Scientist: The target is an HK97 gp10 family phage protein from Eubacteriales.

Target sequence: MNTVFFDEITGQSLDRAEKLLAGIPDGARRAVNSALSRAAQHGLTVGMRIVSGEYAIGQKELKSRTKQINRVVRDNAGGYEVTFGYSGYVIPLLRFDTQIGSDGRIYARVLRSNVRKLIANAFVSRVKGQHTGVFVREGDARHPIHELFGPSAVAAFYAHEETVDKMDEEIRSTYEKRVEHEITRILNGWGGR

Starting minibinder: MLWIRIFLFPLKGKLFLFIEFSDSEDSSFKDMSEEEKRELFKKAGFSEELIQAYIEFEKKFKK

Modelled complex:
């Protein structure tokens, strides 16, 4: 599934960088590369914040279970390209808002907007390798059991259309602000004092 | 897996930022056929004028 955004950037920052930095070797390219790299990093941070705000899991815990993928900045013939992203597996239900009630039963929610719900036949257990999770028995027998999970950060990100819109806005805004800062930094550094 | 690709390109004295969100690394936007790209842009609500301008830009700098 692909979602695309395509729009003119306010302020025409590439043309401005090229004009202001014309006398400095690679000046415009350096400003743009730095600005795109910063915009990508901010986008990665914002994505984790948005998902943690919607799902009942803390941002630190979410990030610890989500691999952030390398950023790559490429001078594509006549343009610039940055690629980045997330990868990760489904997250144990225990890491969401999961409580043991006074009745000894398991109540959990995955979305912050939800009320905790009773999970029939569920229990907390530790398995080999010090992993603790929420498990269920298939029936009245002691086995088989299987662990319960909530969504990965990737699945959670795609579940909400507004998450993509918010990230797009943050990336664009960060790029525009950052390219102006990079122009100033390069001019000041090149000027020598 | 979530892939985010940012393309920044100049077109007719203006600067455009194209952002793609994709669930597969193998479905790179650059590897799409022209027809697939046009359909993607139409689905996203882009004008035919802008779509044609981007396709012409990409052909000019392909490689």
């Amino acid at each position: 599934m692909n979602t695309v955004f395509f729009d003119e950037i306010t302020g025409q920052s590439l043309d401005r960088a090229e004009k202001l930095l014309a006398g400095i070797p690679d000046g415009a390219r350096r400003a743009v590369n730095s600005a795109l790299s910063r915009a990508a990093q901010h986008g990665l941070t914002v994505g984790m914040r948005i998902v943690s705000g919607e799902y009942a899991i803390g941002q630190k815990e979410l990030k610890s279970r989500t691999k952030q993928i390398n950023r790559v900045v490429r001078d594509n013939a006549g343009g610039y390209e940055v690629t980045f992203g997330y990868s990760g597996y489904v997250i144990p239900l225990l890491r969401f808002d999961t409580q043991i009630g006074s009745d000894g039963r398991i109540y959990a929610r995955v979305l912050r907007s939800n009320v905790r719900k009773l999970i029939a036949n569920a229990f907390v257990s530790r398995v080999k390798g010090q992993h603790t999770g929420v498990f269920v028995r298939e029936g009245d027998a002691r086995h088989p059991i299987h662990e319960l999970f909530g969504p990965s950060a990737v699945a959670a990100f795609y579940a909400h259309e507004e998450t993509v819109d918010k990230m797009d806005e943050e990336i664009r805004s960060t790029y525009e602000k950052r390219v102006e800062h990079e122009i100033t930094r390069i001019l000041n550094g090149w000027g020598g004092r | 897996m979530l892939w985010i690709r940012i393309f920044l390109f100049p077109l007719k004295g203006k600067l455009f930022l194209f952002i793609e969100f994709s669930d597969s690394e193998d479905s790179s936007f650059k590897d799409m056929s022209e027809e697939e790209k046009r359909e993607l842009f139409k689905k996203a609500g882009f004008s035919e004028e802008l779509i044609q301008a981007y396709i012409e830009f990409e052909k000019k700098f392909k490689k």

Every contact and outcome here reflects a computed view of the interface, not a lab measurement.

With K to R at position 14, F to L at 18 and F to K at 46, does the binder still hold onto the target as well?

Colleague: Yes, it's predicted to hold far better, and becomes the working design. R14 keeps the salt bridge to target E8, and L18 still meets target V4 and F6. Loop residue K46 leaves target V4 and F5 but hydrogen-bonds to F6's backbone. No single replacement can take the credit.

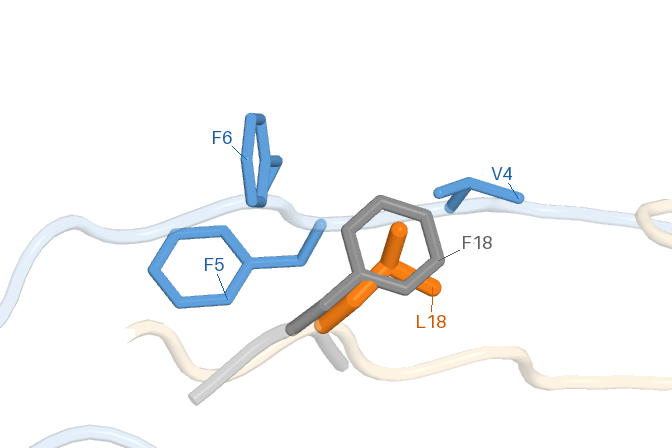
F to L at position 18, old side chain gray and new orange, with target V4, F5 and F6 in blue. Dashes in these pictures mark polar contacts in a single prediction; the text counts only contacts that most of the models share.

Scientist: Would I to L at position 6, F to M at 16 and K to Y at 60 be worth keeping?

Colleague: No, predicted binding declines. Strand residues L6 and M16 touch more of the target, while helical Y60 loses only a glancing contact with target N76. The contacts don't explain the decline.

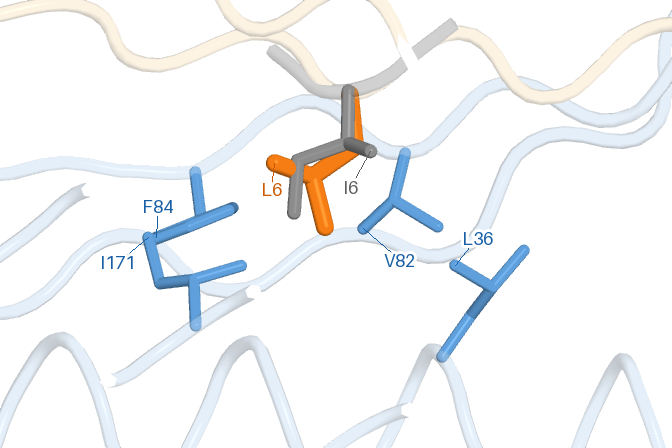
I to L at position 6, with target V82, F84 and I171.

Scientist: Does L to N at position 11 outperform the working design?

Colleague: No, it's predicted to underperform. Neither residue steadily touches the target, but binder F9 loses target F6, so the effect may be indirect, through the first strand's shape.

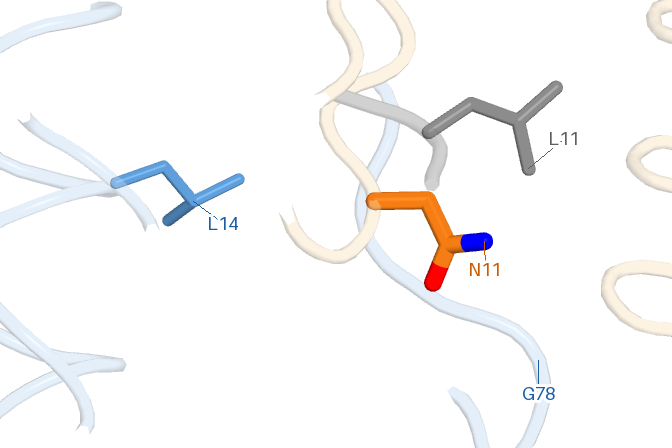
L to N at position 11, with target L14 and G78.

Scientist: Does R to E at position 14 leave less affinity?

Colleague: Yes, less is expected. The salt bridge to target E8 gives way to two neighbouring negative charges, which probably repel.

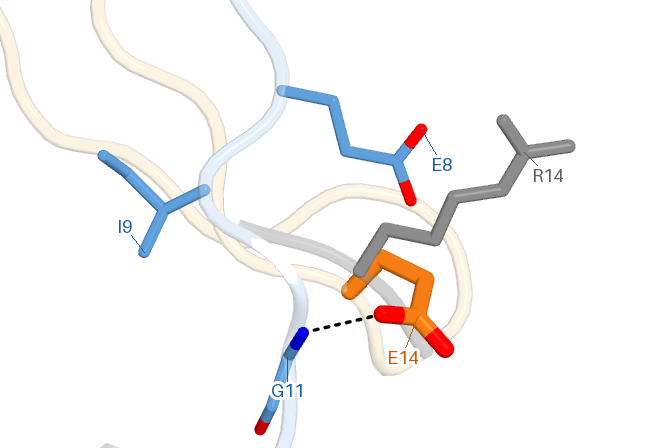
R to E at position 14, with target E8 and I9.

Scientist: Is binding preserved with R to H at position 14, L to V at 18 and F to Y at 61?

Colleague: No, modelled binding is reduced. H14 offers target E8 a hydrogen bond instead of a salt bridge, and the shorter V18 loses target V4. In the second helix, Y61 trades a broad target patch for A77 alone. Any of these could contribute.

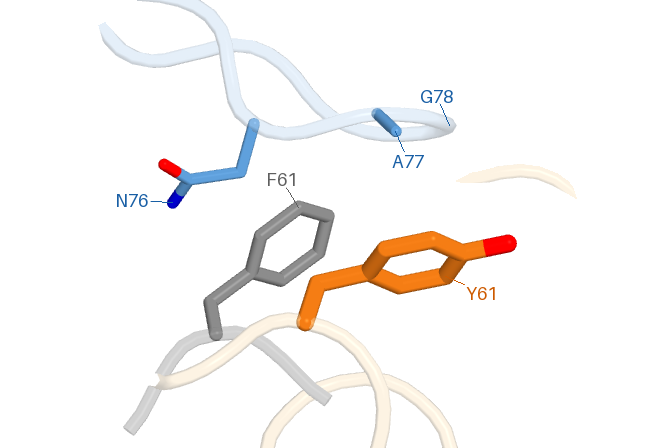
F to Y at position 61, with target N76, A77 and G78.

Scientist: So if I introduce L to I at position 17, does binding go down?

Colleague: No, it's predicted to hold about steady. Both similarly sized hydrophobic residues pair with target D7's backbone and rest against I9. An added contact with target R172 brings no clear benefit, so L17 stays.

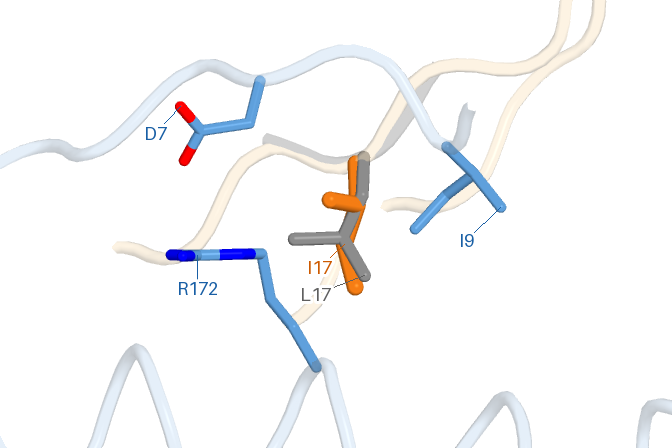
L to I at position 17, with target D7, I9 and R172.

Scientist: With F to D at position 61, does the design hold on as well as before?

Colleague: No, less well in the prediction. F61 lies against target R74, N76 and G79 through E81, whereas D61 only grazes N76 and G78. A short, charged side chain probably can't replace the ring's broad surface.

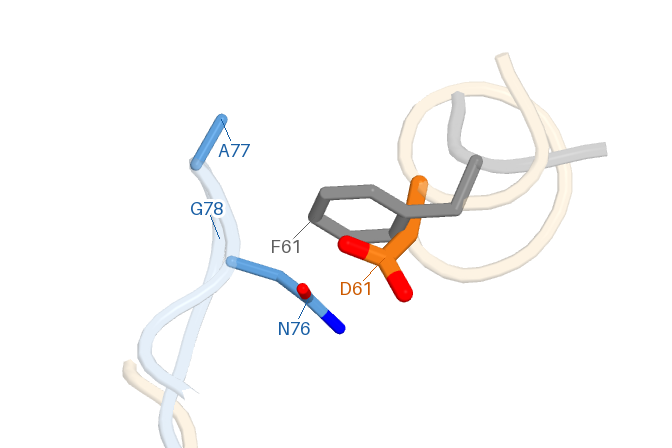
F to D at position 61, with target N76, A77 and G78.

Scientist: Would L to G at position 2 be worth adopting?

Colleague: No, computed binding declines sharply. L2 sits against target V154, and with glycine the binder can't be placed reliably. Removing the side chain may both cost hydrophobic contact and loosen the first strand.

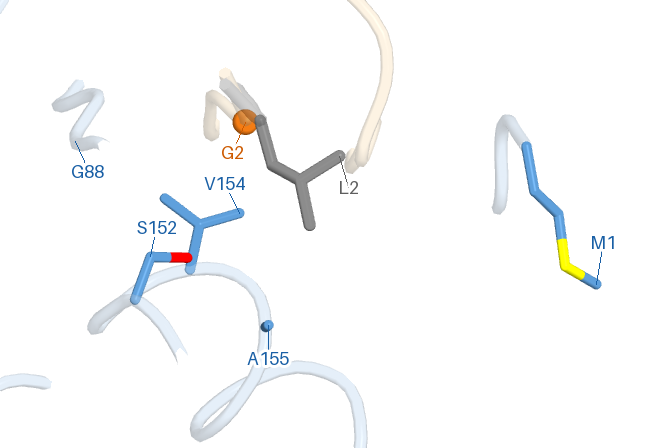
L to G at position 2, with target V154 and A155.

Scientist: Do L to F at position 18 and F to V at 21 outperform the working design?

Colleague: No, they're predicted to fall far short. F18 loses target V4. V21 keeps its backbone pairing with target T3 but no longer reaches F157 or V164. Either loss of hydrophobic contact along the second strand could matter.

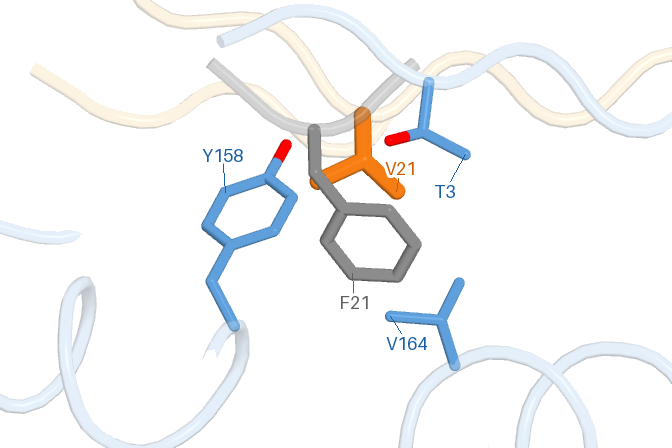
F to V at position 21, with target T3, Y158 and V164.

Scientist: Does the design with W to F at position 3 retain less affinity?

Colleague: No, it's predicted to have more, and becomes the working design. W3 only brushes target I69, while F3 settles against it. The smaller ring may fit this first-strand site better.

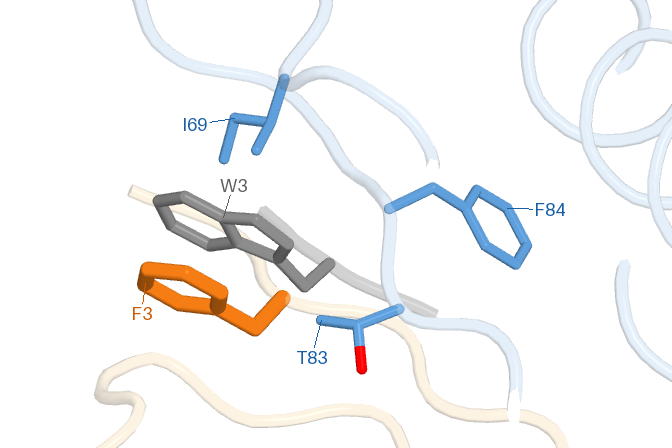
W to F at position 3, with target I69, T83 and F84.

Scientist: Is binding preserved with R to K at position 14 and S to K at 27?

Colleague: No, predicted binding is greatly reduced. K14 keeps the salt bridge to target E8, while loop position 27 loses a backbone hydrogen bond to target N2. That may implicate the loop, but neither replacement is isolated.

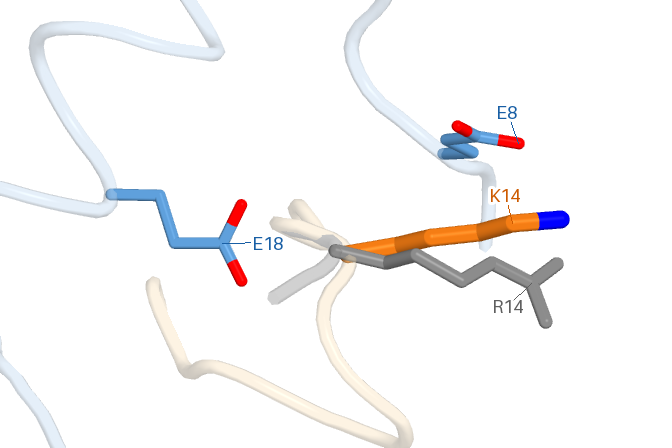
R to K at position 14, with target E8 and E18.

Scientist: If I combine R to K at position 14, L to F at 18 and F to M at 21, does binding go down?

Colleague: Yes, it drops steeply in the prediction. F21 ordinarily nestles among target F5, F157, V164, M167 and D168. This design has no dependable modelled placement, so its contacts can't tell us why.

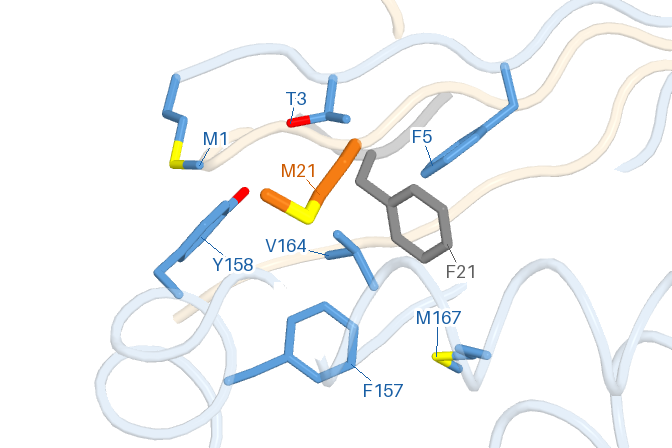
F to M at position 21, with target F5, F157, V164 and M167.

Scientist: With F to K at position 61, does the binder hold on as well?

Colleague: No, its expected grip is weaker. F61's broad contact and backbone hydrogen bond to target N76 shrink to a light touch on N76. Since both charges fare worse here, losing the ring is the likelier cause.

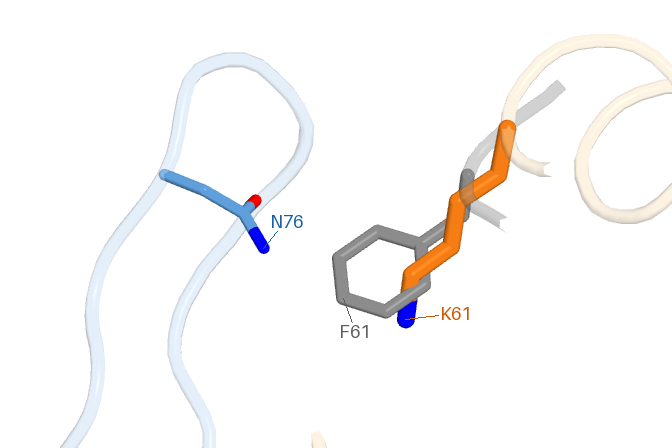
F to K at position 61, with target N76.

Scientist: Would P to T at position 10 and F to N at 61 be worth keeping?

Colleague: No, modelled binding declines. P10 rests on target G78, which T10 only skims, and N61 meets just target A77. That fits a preference for a ring at 61, though threonine may share the blame.

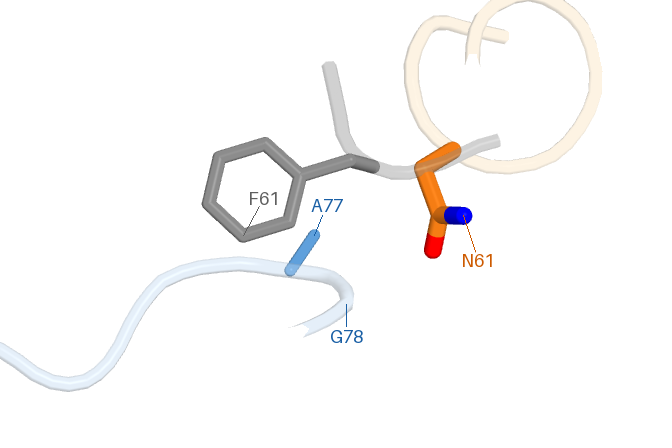
F to N at position 61, with target A77 and G78.

Scientist: Do L to T at position 15, F to E at 21 and S to E at 22 outperform the working design?

Colleague: No, they're predicted to underperform. All three keep their backbone hydrogen bonds, but E21 puts a negative charge in a largely hydrophobic site near target D168. That is a plausible cost, though inseparable from the other replacements.

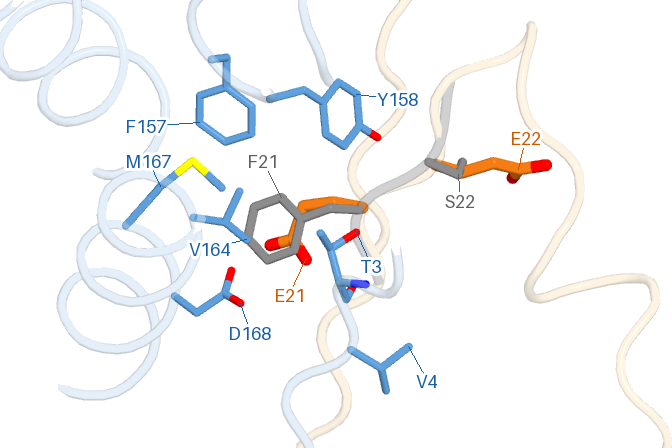
F to E at position 21 and S to E at 22, with target F157, Y158, V164 and D168.

Scientist: Does P to K at position 10 leave less affinity?

Colleague: No, predicted affinity rises, and this becomes the working design. Where proline touches target G78, lysine lies against target L14 and forms salt bridges with D15 and E18. Its long, positive side chain seems to suit that acidic stretch of helix.

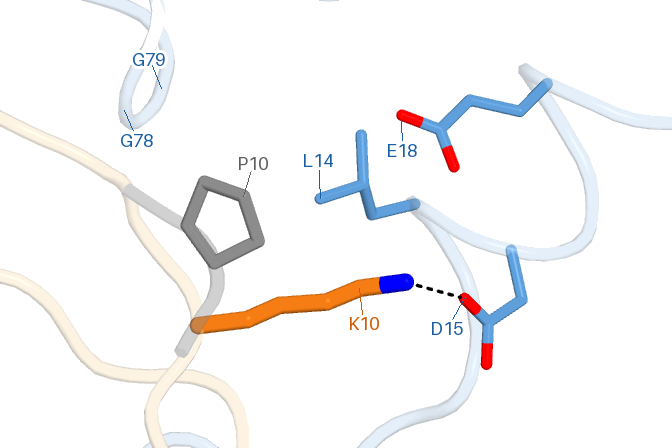
P to K at position 10, with target L14, D15 and E18.

Scientist: Is binding preserved with L to A at position 17 and F to Y at 61?

Colleague: Preserved and improved in the prediction, so both are kept. A17 retains target D7 and I9 but loses R172. Y61 touches target A77 and G78, just as F61 does in the K10 design. Elsewhere, binder L8 exchanges target Y80 for L36. These contacts don't clearly explain the gain or say which replacement supplies it.

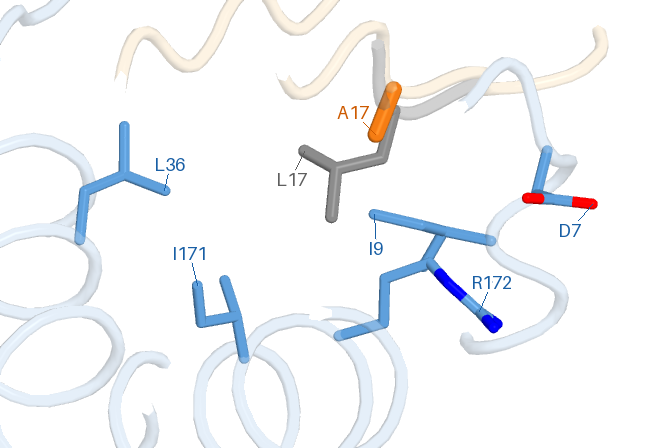
L to A at position 17, with target D7, I9 and R172.

Scientist: Which design is best overall?

Colleague: That one, predicted to bind far better than the start. It carries F3, K10, R14, A17, L18, K46 and Y61.

Final sequence: MLFIRIFLFKLKGRLFALIEFSDSEDSSFKDMSEEEKRELFKKAGKSEELIQAYIEFEKKYKK

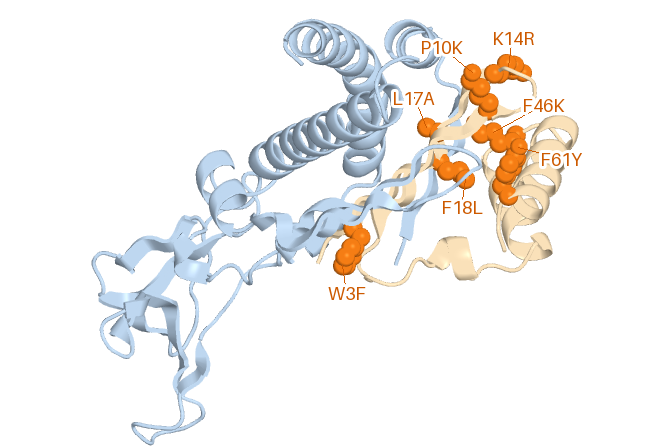
The final complex, target pale blue and binder pale orange, with side chains that differ from the start as orange spheres.

Scientist: What does this target want from a binder?

Colleague: The predictions favor two strands that pair with the target's backbone, the first along Y80 to Y86 and the second along T3 to I9. On the binder, they favor hydrophobic side chains: leucine at 2, phenylalanine over tryptophan at 3, and probably leucine at 18 and phenylalanine at 21, though those two change only in combinations. They favor positive charges at binder 10 and 14, facing target D15, E18 and E8, and an aromatic ring at binder 61 against the target loop around A77. Binder K46 and A17 belong to improved designs, but their individual value is unknown.

They disfavor glycine at 2, asparagine at 11, charged residues at 61, and an acid facing a target acid at 14 and probably 21.